Antibody variants against a Streptomyces DUF2283 domain-containing protein

The target, a DUF2283 domain-containing protein from Streptomyces: MHIDYDRENDTAYVSLVAHVADGAAVRQIPVDGVGADAEVFLDVDASGRLLGIEVIGAGGALPVEVLEQASTG

The starting binder, an antibody Fv: VH: EVQLVQSGAEVKKPGASVKVSCKASGYTSRVQRIHWVRQAPGQGLEWIGGIREKYGNTIYRRKFQGRVTMTADTSTSTVYMELSSLRSEDTAVYYCARRRSRSLGYWGQGTLVTVSS VL: DVQVTQSPSSLSASVGDRVTITCRSSQSLVLGPDKNRLSWYLHKPGKAPQLLIYEASKRASGVPDRFSGSGSGTDFTLTISSLQPEDFATYYCMQLYEIPYTFGQGTKVEIK

Modelled complex:
């Protein structure tokens, strides 16, 4: 499991796997109720299994400790 | 400051493949998905899919599933879109785009792909 | 998939006119507290699309204040308060509520 944080655009991505096969993600599910000004999306495969989490507005949606430990880049 | 620079125009025959590049500069993050959007002559804009450079993970619009492949080369900050089994209706200007704030605000200059029989 | 439909498909107007373009979504684009996942673009031949409005009503950086967006849920409006010669273009709405992102069919604005 790996987390990257784009501080300039305030966007984080949590990848649950090290490598995702081409086209494995087939749907992105929007999630309501996380943070006041965040957009959270779940990348899922064809079986509905979670592959990753995109967090736009991450500064208001993830704990600061998580963001400080995230990779930048 | 953010720039997306695409490869040049292509002319292809039906059944061939085309590979368009999009080189990014002016940022250090590879978290964001680079998106591909096209516009056929006389038509509107159509989203094709996207790729996150760092992980290479992709998502494709269903109608392109099986014909489109997106890849990334992080050493050159370049993503690629390859469309195979080309048809005349694939004639379009293809754009790469990246999010700026909460919407797609950074766009490449576009690449004309012409498919003619 | 979420569909968005624009009206009108084209219009002609004079410099200085107020122009209104509407976008209707097949479902609500609200995600979270009143955040509407809708954007407006300007597109000229030979140029990349230019983001004008995001989150239904927020002007992108560098966009003149004659452009404004309004609406919520399923019905949205782009307004150009005083049309300028450089505003001749095709305008698109786009929903970012869910993938696939989808665009309206476009509204061509021609200056008389």
């Amino acid at each position: 499991m790996h987390i990257d944080y784009d501080r300039e655009n305030d966007t984080a991505y949590v990848s649950l796997v090290a490598h995702v096969a081409d086209g494995a993600a087939v749907r992105q599910i929007p999630v309501d109720g996380v943070g006041a000004d965040a957009e959270v999306f779940l990348d899922v495969d064809a079986s509905g299994r979670l592959l990753g989490i995109e967090v736009i507005g991450a500064g208001g949606a993830l704990p600061v400790e998580v963001l400080e430990q995230a990779s930048t880049g | 400051e953010v720039q997306l620079v695409q490869s040049g125009a292509e002319v292809k025959k039906p059944g061939a493949s085309v590979k368009v590049s999009c080189k990014a500069s002016g940022y250090t993050s590879r978290v964001q998905r680079i998106h591909w959007v096209r516009q056929a002559p006389g038509q509107g804009l159509e989203w094709i899919g996207g790729i996150r450079e760092k992980y290479g993970n992709t998502i494709y619009r269903r109608k392109f599933q099986g014909r489109v492949t997106m890849t990334a080369d992080t050493s050159t900050s370049t993503v690629y879109m390859e469309l195979s089994s080309l048809r005349s209706e694939d004639t379009a200007v293809y754009y790469c785009a990246r999010r700026r704030s909460r919407s797609l605000g950074y766009w490449g200059q576009g690449t004309l792909v012409t498919v003619s029989s | 998939d979420v569909q968005v439909t624009q009206s009108p498909s084209s219009l002609s107007a004079s410099v200085g006119d107020r122009v209104t373009i509407t976008c209707r979504s097949s479902q609500s684009l609200v995600l979270g507290p009143d955040k509407n996942r809708l954007s407006w673009y300007l597109h000229k031949p030979g140029k990349a699309p230019q983001l004008l409005i995001y989150e239904a009503s927020k002007r992108a950086s560098g966009v003149p204040d004659r452009f404004s967006g309004s609406g919520s849920g399923t019905d949205f409006t782009l307004t150009i308060s005083s049309l300028q010669p450089e505003d001749f273009a095709t305008y698109y709405c786009m929903q970012l509520y869910e993938i696939p992102y989808t665009f309206g069919q476009g509204t061509k604005v021609e200056i008389k």

The site spans several target strands and their loops. Acidic target residues, including D4, D37, E39, D43 and E54, lie among the less polar Y13, P30, F41 and I56. Binder residues are labelled heavy or light and numbered sequentially along each chain, not by an antibody scheme.

All structures and binding outcomes here are computed, and none is measured. Each design is built on the current lead, initially the starting binder, and its substitutions carry forward only if it ranks higher.

With heavy G to V at position 56, heavy R to H at position 102 and light R to M at position 37, the binder is predicted to bind less readily. Heavy R102 forms salt bridges with target D37 and E39, whereas histidine only rests against E39. Light M37 also gives up a bridge to target E39, and heavy position 56 grazes target V20 either way. Lost charge pairing is a plausible cause, but the substitutions come together and the pose shifts.

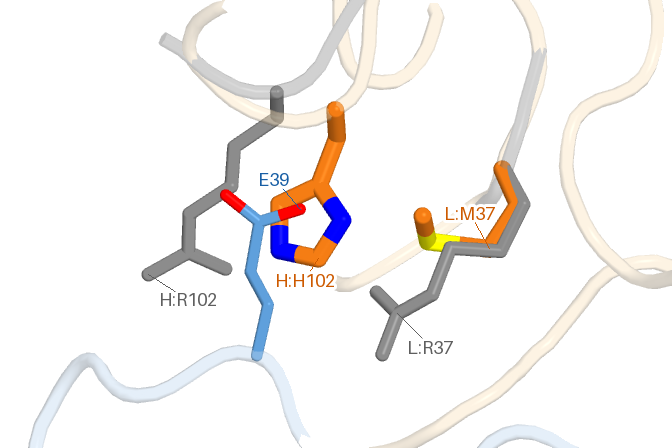
Heavy R to H at position 102 and light R to M at position 37 near target E39, with the old binder laid onto the new pose, old side chains gray, new ones orange and target residues blue. Only one of the repeated predictions is pictured each time, with dashes for its possible hydrogen bonds; the discussion ignores those that don't recur across predictions.

With heavy V to L at position 31, the binder likely ranks above the current lead in predicted binding. In CDR-H1, valine touches target D4 and Y13, while leucine lies along target D4, Y5 and D6. The longer hydrophobic side chain may fit this strand better, and heavy Y27 also gains a hydrogen bond to target N9. This design becomes the current lead.

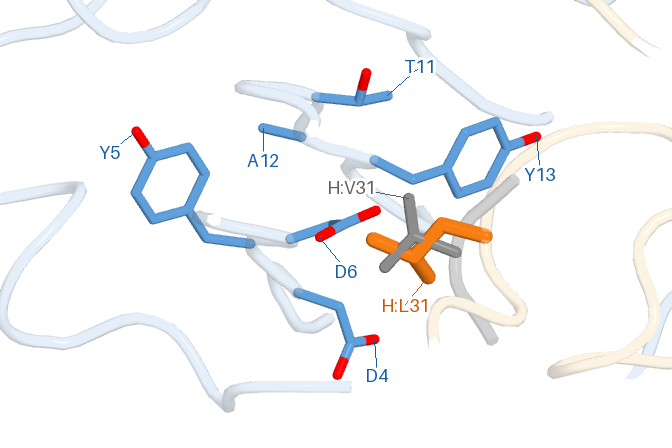
Heavy V to L at position 31, with target D4, Y5, D6 and Y13.

Heavy Y to S at position 55 hurts computed binding. The CDR-H2 tyrosine lies against target H2, D4 and Y13 and hydrogen-bonds to D4, while serine holds no lasting contact. It keeps a hydroxyl but is probably too short to replace the ring.

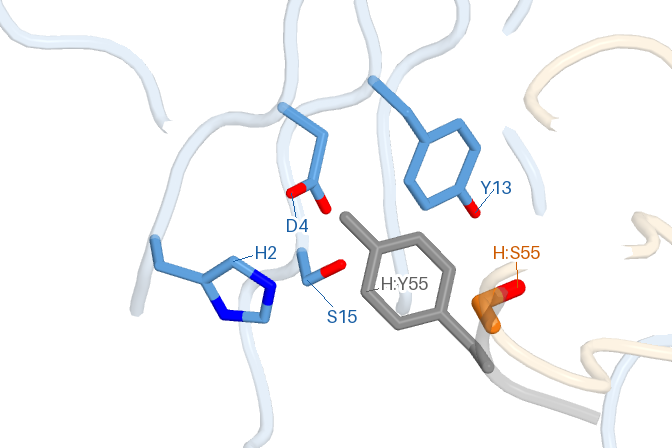
Heavy Y to S at position 55, with target H2, D4, Y13 and S15.

The mutant with R to K at both heavy position 102 and light position 37 is expected to bind less avidly than the current lead. Heavy K102, in CDR-H3, keeps its bonds to target D37 but loses the salt bridge to E39. Light K37, in CDR-L1, retains its own bridge to target E39. Charge alone seems insufficient, and arginine's broad guanidinium group may matter at one or both positions.

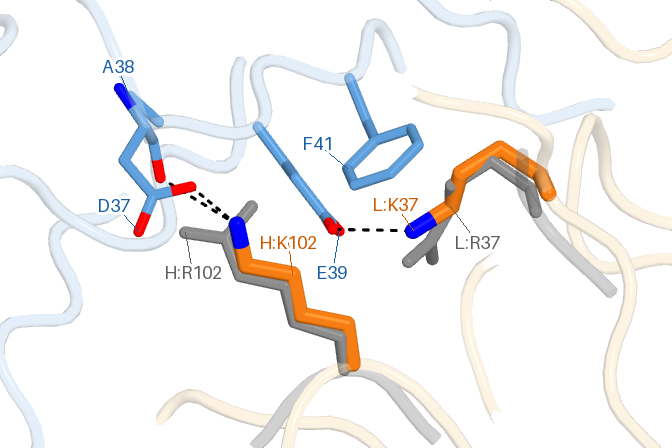
R to K at heavy position 102 and light position 37, with target D37, E39 and F41.

Given heavy S to H at position 29 and heavy R to D at position 102, the binder is predicted to engage the target less readily. Histidine preserves serine's hydrogen bond to target D6 and adds packing there. Aspartate trades the bridges to target D37 and E39 for a negative charge beside E39. That reversal is the likelier cause, though it is not tested alone.

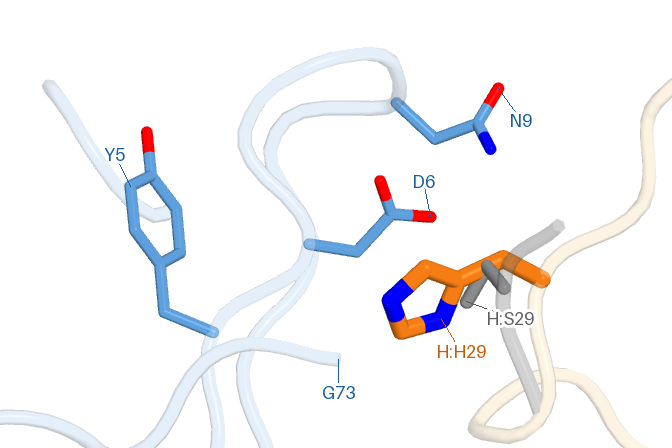
Heavy S to H at position 29, with target Y5, D6 and N9.

With light I to H at position 99, predicted binding falls far below that of the current lead. The CDR-L3 isoleucine sits against target Q28, and their backbones share a hydrogen bond. Histidine keeps the packing without that bond, and light E98 loses its salt bridge to target R27. A polar ring may fit poorly beside this strand.

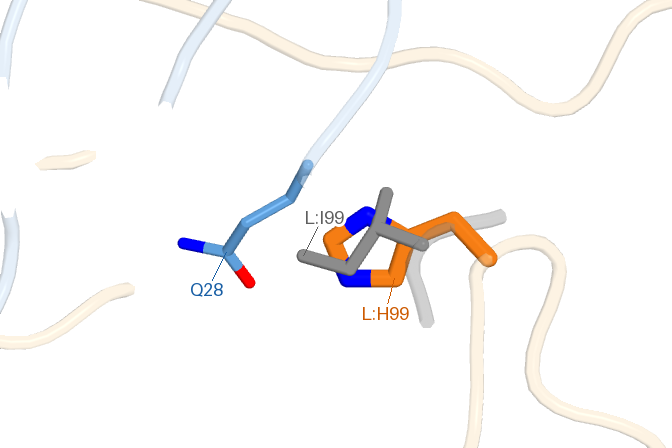
Light I to H at position 99, with target Q28.

Heavy R to S at position 99 together with light L to Y at position 31 greatly hurts computed binding. In the current lead, heavy R99 pairs with target E39 and touches I56, while light L31 rests on target P30 and D32. The variant cannot be placed reliably on the target, so its contacts are unknown. Lost charge, added bulk or both could be responsible.

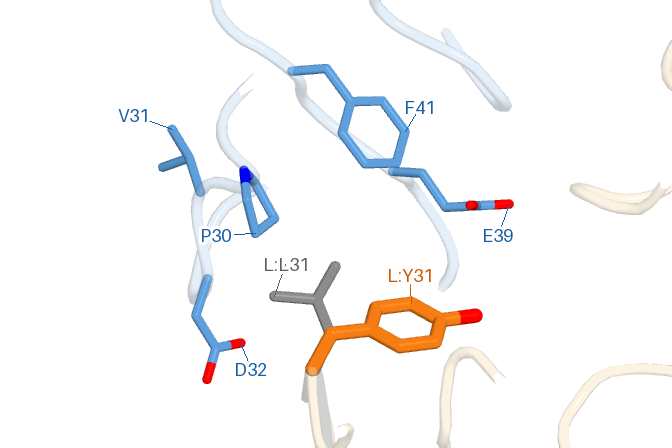
Light L to Y at position 31, laid onto the earlier design's pose, with target P30, D32 and F41.

The mutant with light L to W at position 31 is expected to bind far less avidly than the current lead. Tryptophan keeps leucine's contact with target P30, leaves D32 and reaches target V31, E39 and F41. Meanwhile heavy R99 loses its bridge to target E39. The large ring probably disturbs its neighbours, so touching more of the target need not help.

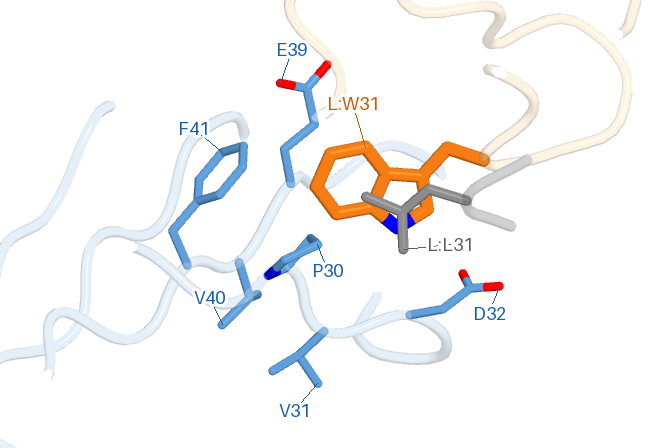
Light L to W at position 31, with target P30, V31, D32, E39 and F41.

Carrying heavy R to H at position 52, heavy R to P at position 99 and light E to Q at position 98, the binder is predicted to bind far less readily. Salt bridges vanish between heavy R52 and target D43 and E54, heavy R99 and target E39, and light E98 and target R27. None of the replacements keeps a stable contact. Leaving the target's acids without these partners is probably costly, but the individual effects cannot be separated.

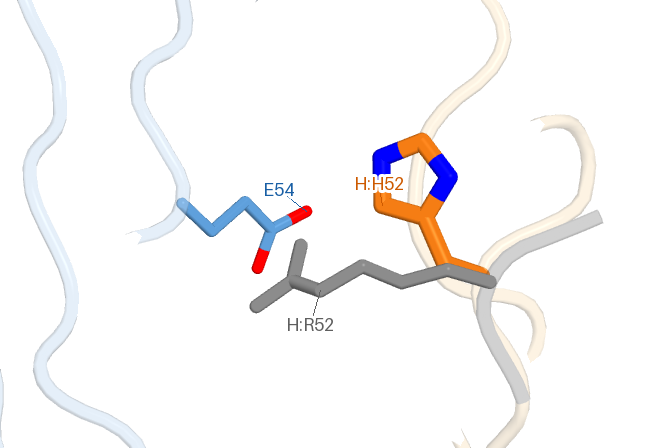
Heavy R to H at position 52 near target E54, with the old binder laid onto the new pose.

With heavy R to T at position 30, heavy Y to F at position 55 and heavy N to D at position 57, the binder likely ranks above the current lead in modelled binding. Phenylalanine still covers target D4 and Y13 without tyrosine's hydrogen bond, which, given the serine result, suggests that the ring matters more than the hydroxyl. Heavy position 30 only skims the target before and after. Heavy D57 stays against target V20 but brings a like charge near target D43. These contacts do not clearly explain the gain. All three substitutions pass into the current lead.

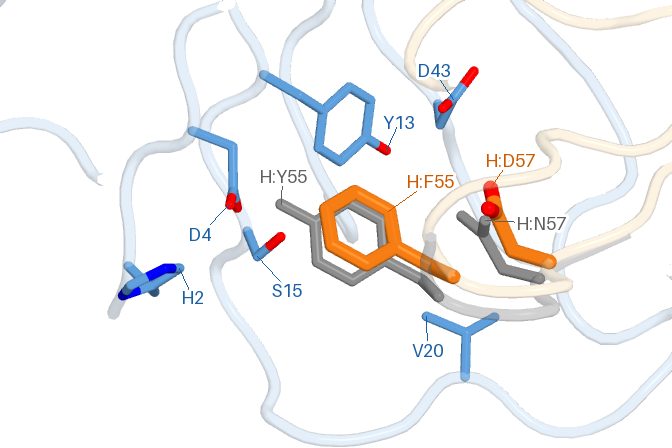
Heavy Y to F at position 55 and N to D at position 57, with target D4, Y13, V20 and D43.

Combining heavy L to V at position 31, light G to R at position 32 and light I to P at position 99 severely hurts computed binding. Valine exchanges contact with target Y5 for D6. Proline still touches target Q28 but loses the backbone hydrogen bond, and its ring may constrain the loop. Arginine replaces glycine's backbone bond to target D32 with a salt bridge and bonds to the target backbone at V34, G35 and A36. Any of the three could contribute to the decline.

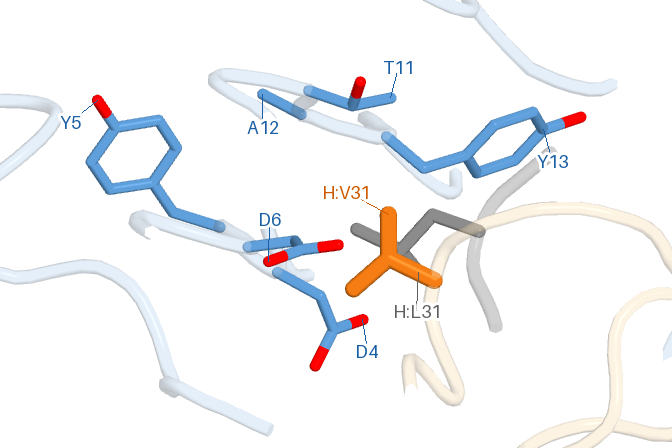
Heavy L to V at position 31, with target D4, Y5, D6, T11 and A12.

The mutant with heavy S to E at position 101 is expected to bind about as well as the current lead. Neither residue holds a contact with the target, which may explain why this CDR-H3 position tolerates an acid. The substitution is not kept.

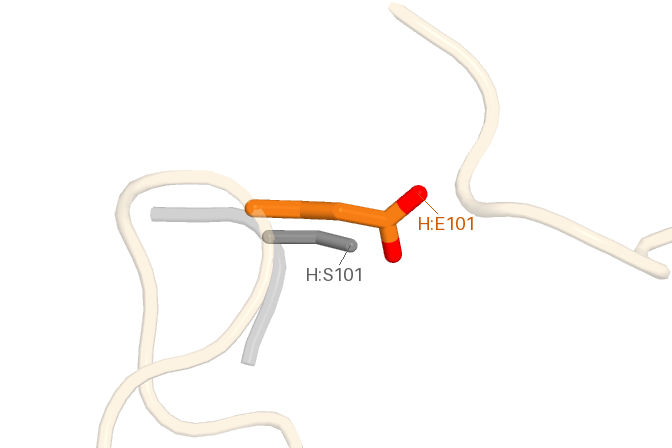
Heavy S to E at position 101, with no target residue close enough to draw.

With heavy K to A at position 54, the binder is predicted to bind much as before. The CDR-H2 lysine only brushes target D4 and G73, so little seems lost when alanine makes no lasting contact. The current lead keeps its lysine.

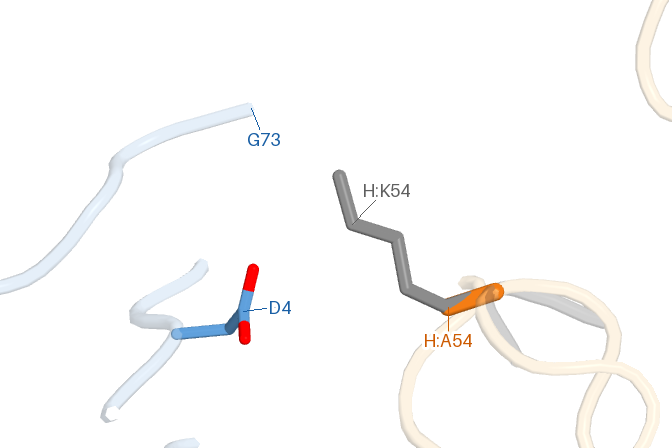
Heavy K to A at position 54, with target D4 and G73.

With light Y to V at position 97, the binder ranks far below the current lead in predicted binding. The CDR-L3 tyrosine lies against target P30, which valine scarcely reaches. Backbone hydrogen bonds from light G32 to target D32 and from light I99 to target Q28 disappear, as does the light E98 bridge to target R27. A short, branched side chain may support this region poorly.

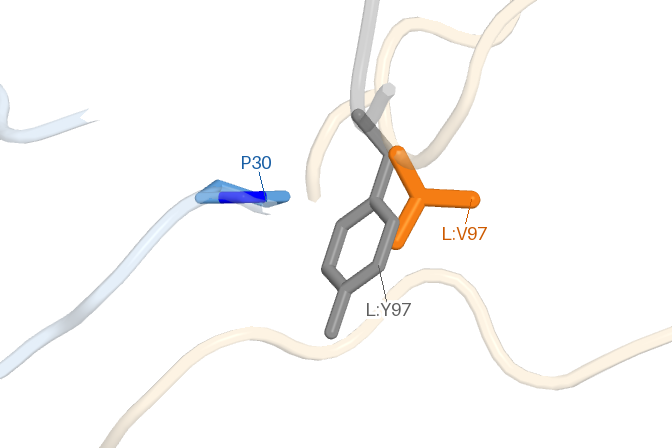
Light Y to V at position 97, with target P30.

Light Y to M at position 97 together with light I to V at position 99 helps computed binding. Methionine only grazes target Q28 and P30, and valine only grazes target V26 and Q28, so both touch more lightly than their predecessors. The backbone bonds and salt bridge lost in the previous design are absent here too, so their loss alone cannot explain that decline. Elsewhere, heavy T28 gains a backbone hydrogen bond to target N9, heavy R99 settles against target E39, and light L31 reaches target V31. The binder may seat better overall, but the local contacts do not explain the gain. Both substitutions are kept.

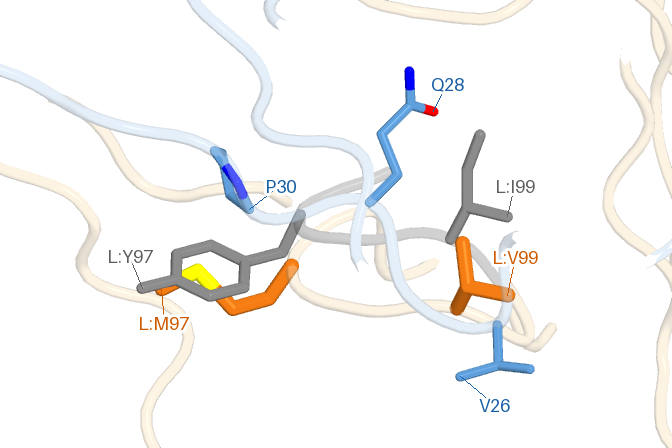
Light Y to M at position 97 and I to V at position 99, with target V26, Q28 and P30.

This design is the best of the series and ranks far above the start in predicted binding. It differs from the start by heavy T30, L31, F55 and D57 and light M97 and V99.

Its sequence: VH: EVQLVQSGAEVKKPGASVKVSCKASGYTSTLQRIHWVRQAPGQGLEWIGGIREKFGDTIYRRKFQGRVTMTADTSTSTVYMELSSLRSEDTAVYYCARRRSRSLGYWGQGTLVTVSS VL: DVQVTQSPSSLSASVGDRVTITCRSSQSLVLGPDKNRLSWYLHKPGKAPQLLIYEASKRASGVPDRFSGSGSGTDFTLTISSLQPEDFATYYCMQLMEVPYTFGQGTKVEIK

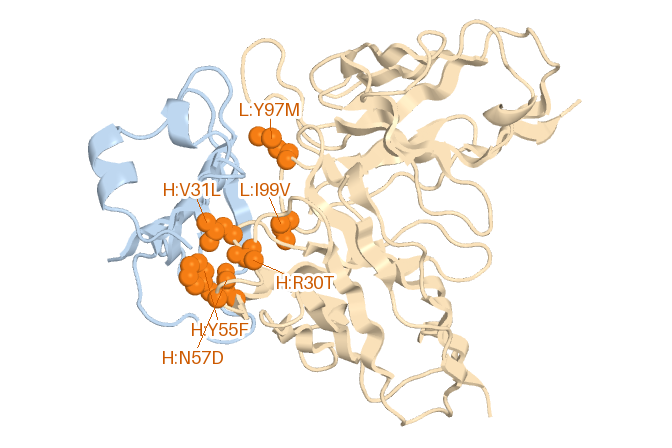
The final complex, with the target pale blue, the binder pale orange and side chains that differ from the start as orange spheres.

Against this target, the predictions favor arginines facing the acidic residues: heavy R52 at target D43 and E54, heavy R102 at target D37, and heavy R99 and light R37 at target E39. Every design replacing any of them ranks lower, even with lysine, although none changes just one residue. Along the strands bearing target D4 and Y13, the predictions prefer leucine to valine at heavy position 31 and an aromatic ring to serine at heavy position 55. Heavy R33, T58, I59 and Y60 also contact the target but are never varied, while heavy positions 54 and 101 tolerate the substitutions tried.

Around target Q28 to D32, the predictions favor nonpolar side chains of moderate size: leucine at light position 31, and methionine at light position 97 paired with valine at light position 99. They argue against large aromatics at light position 31, valine at light position 97, and histidine, and possibly proline, at light position 99.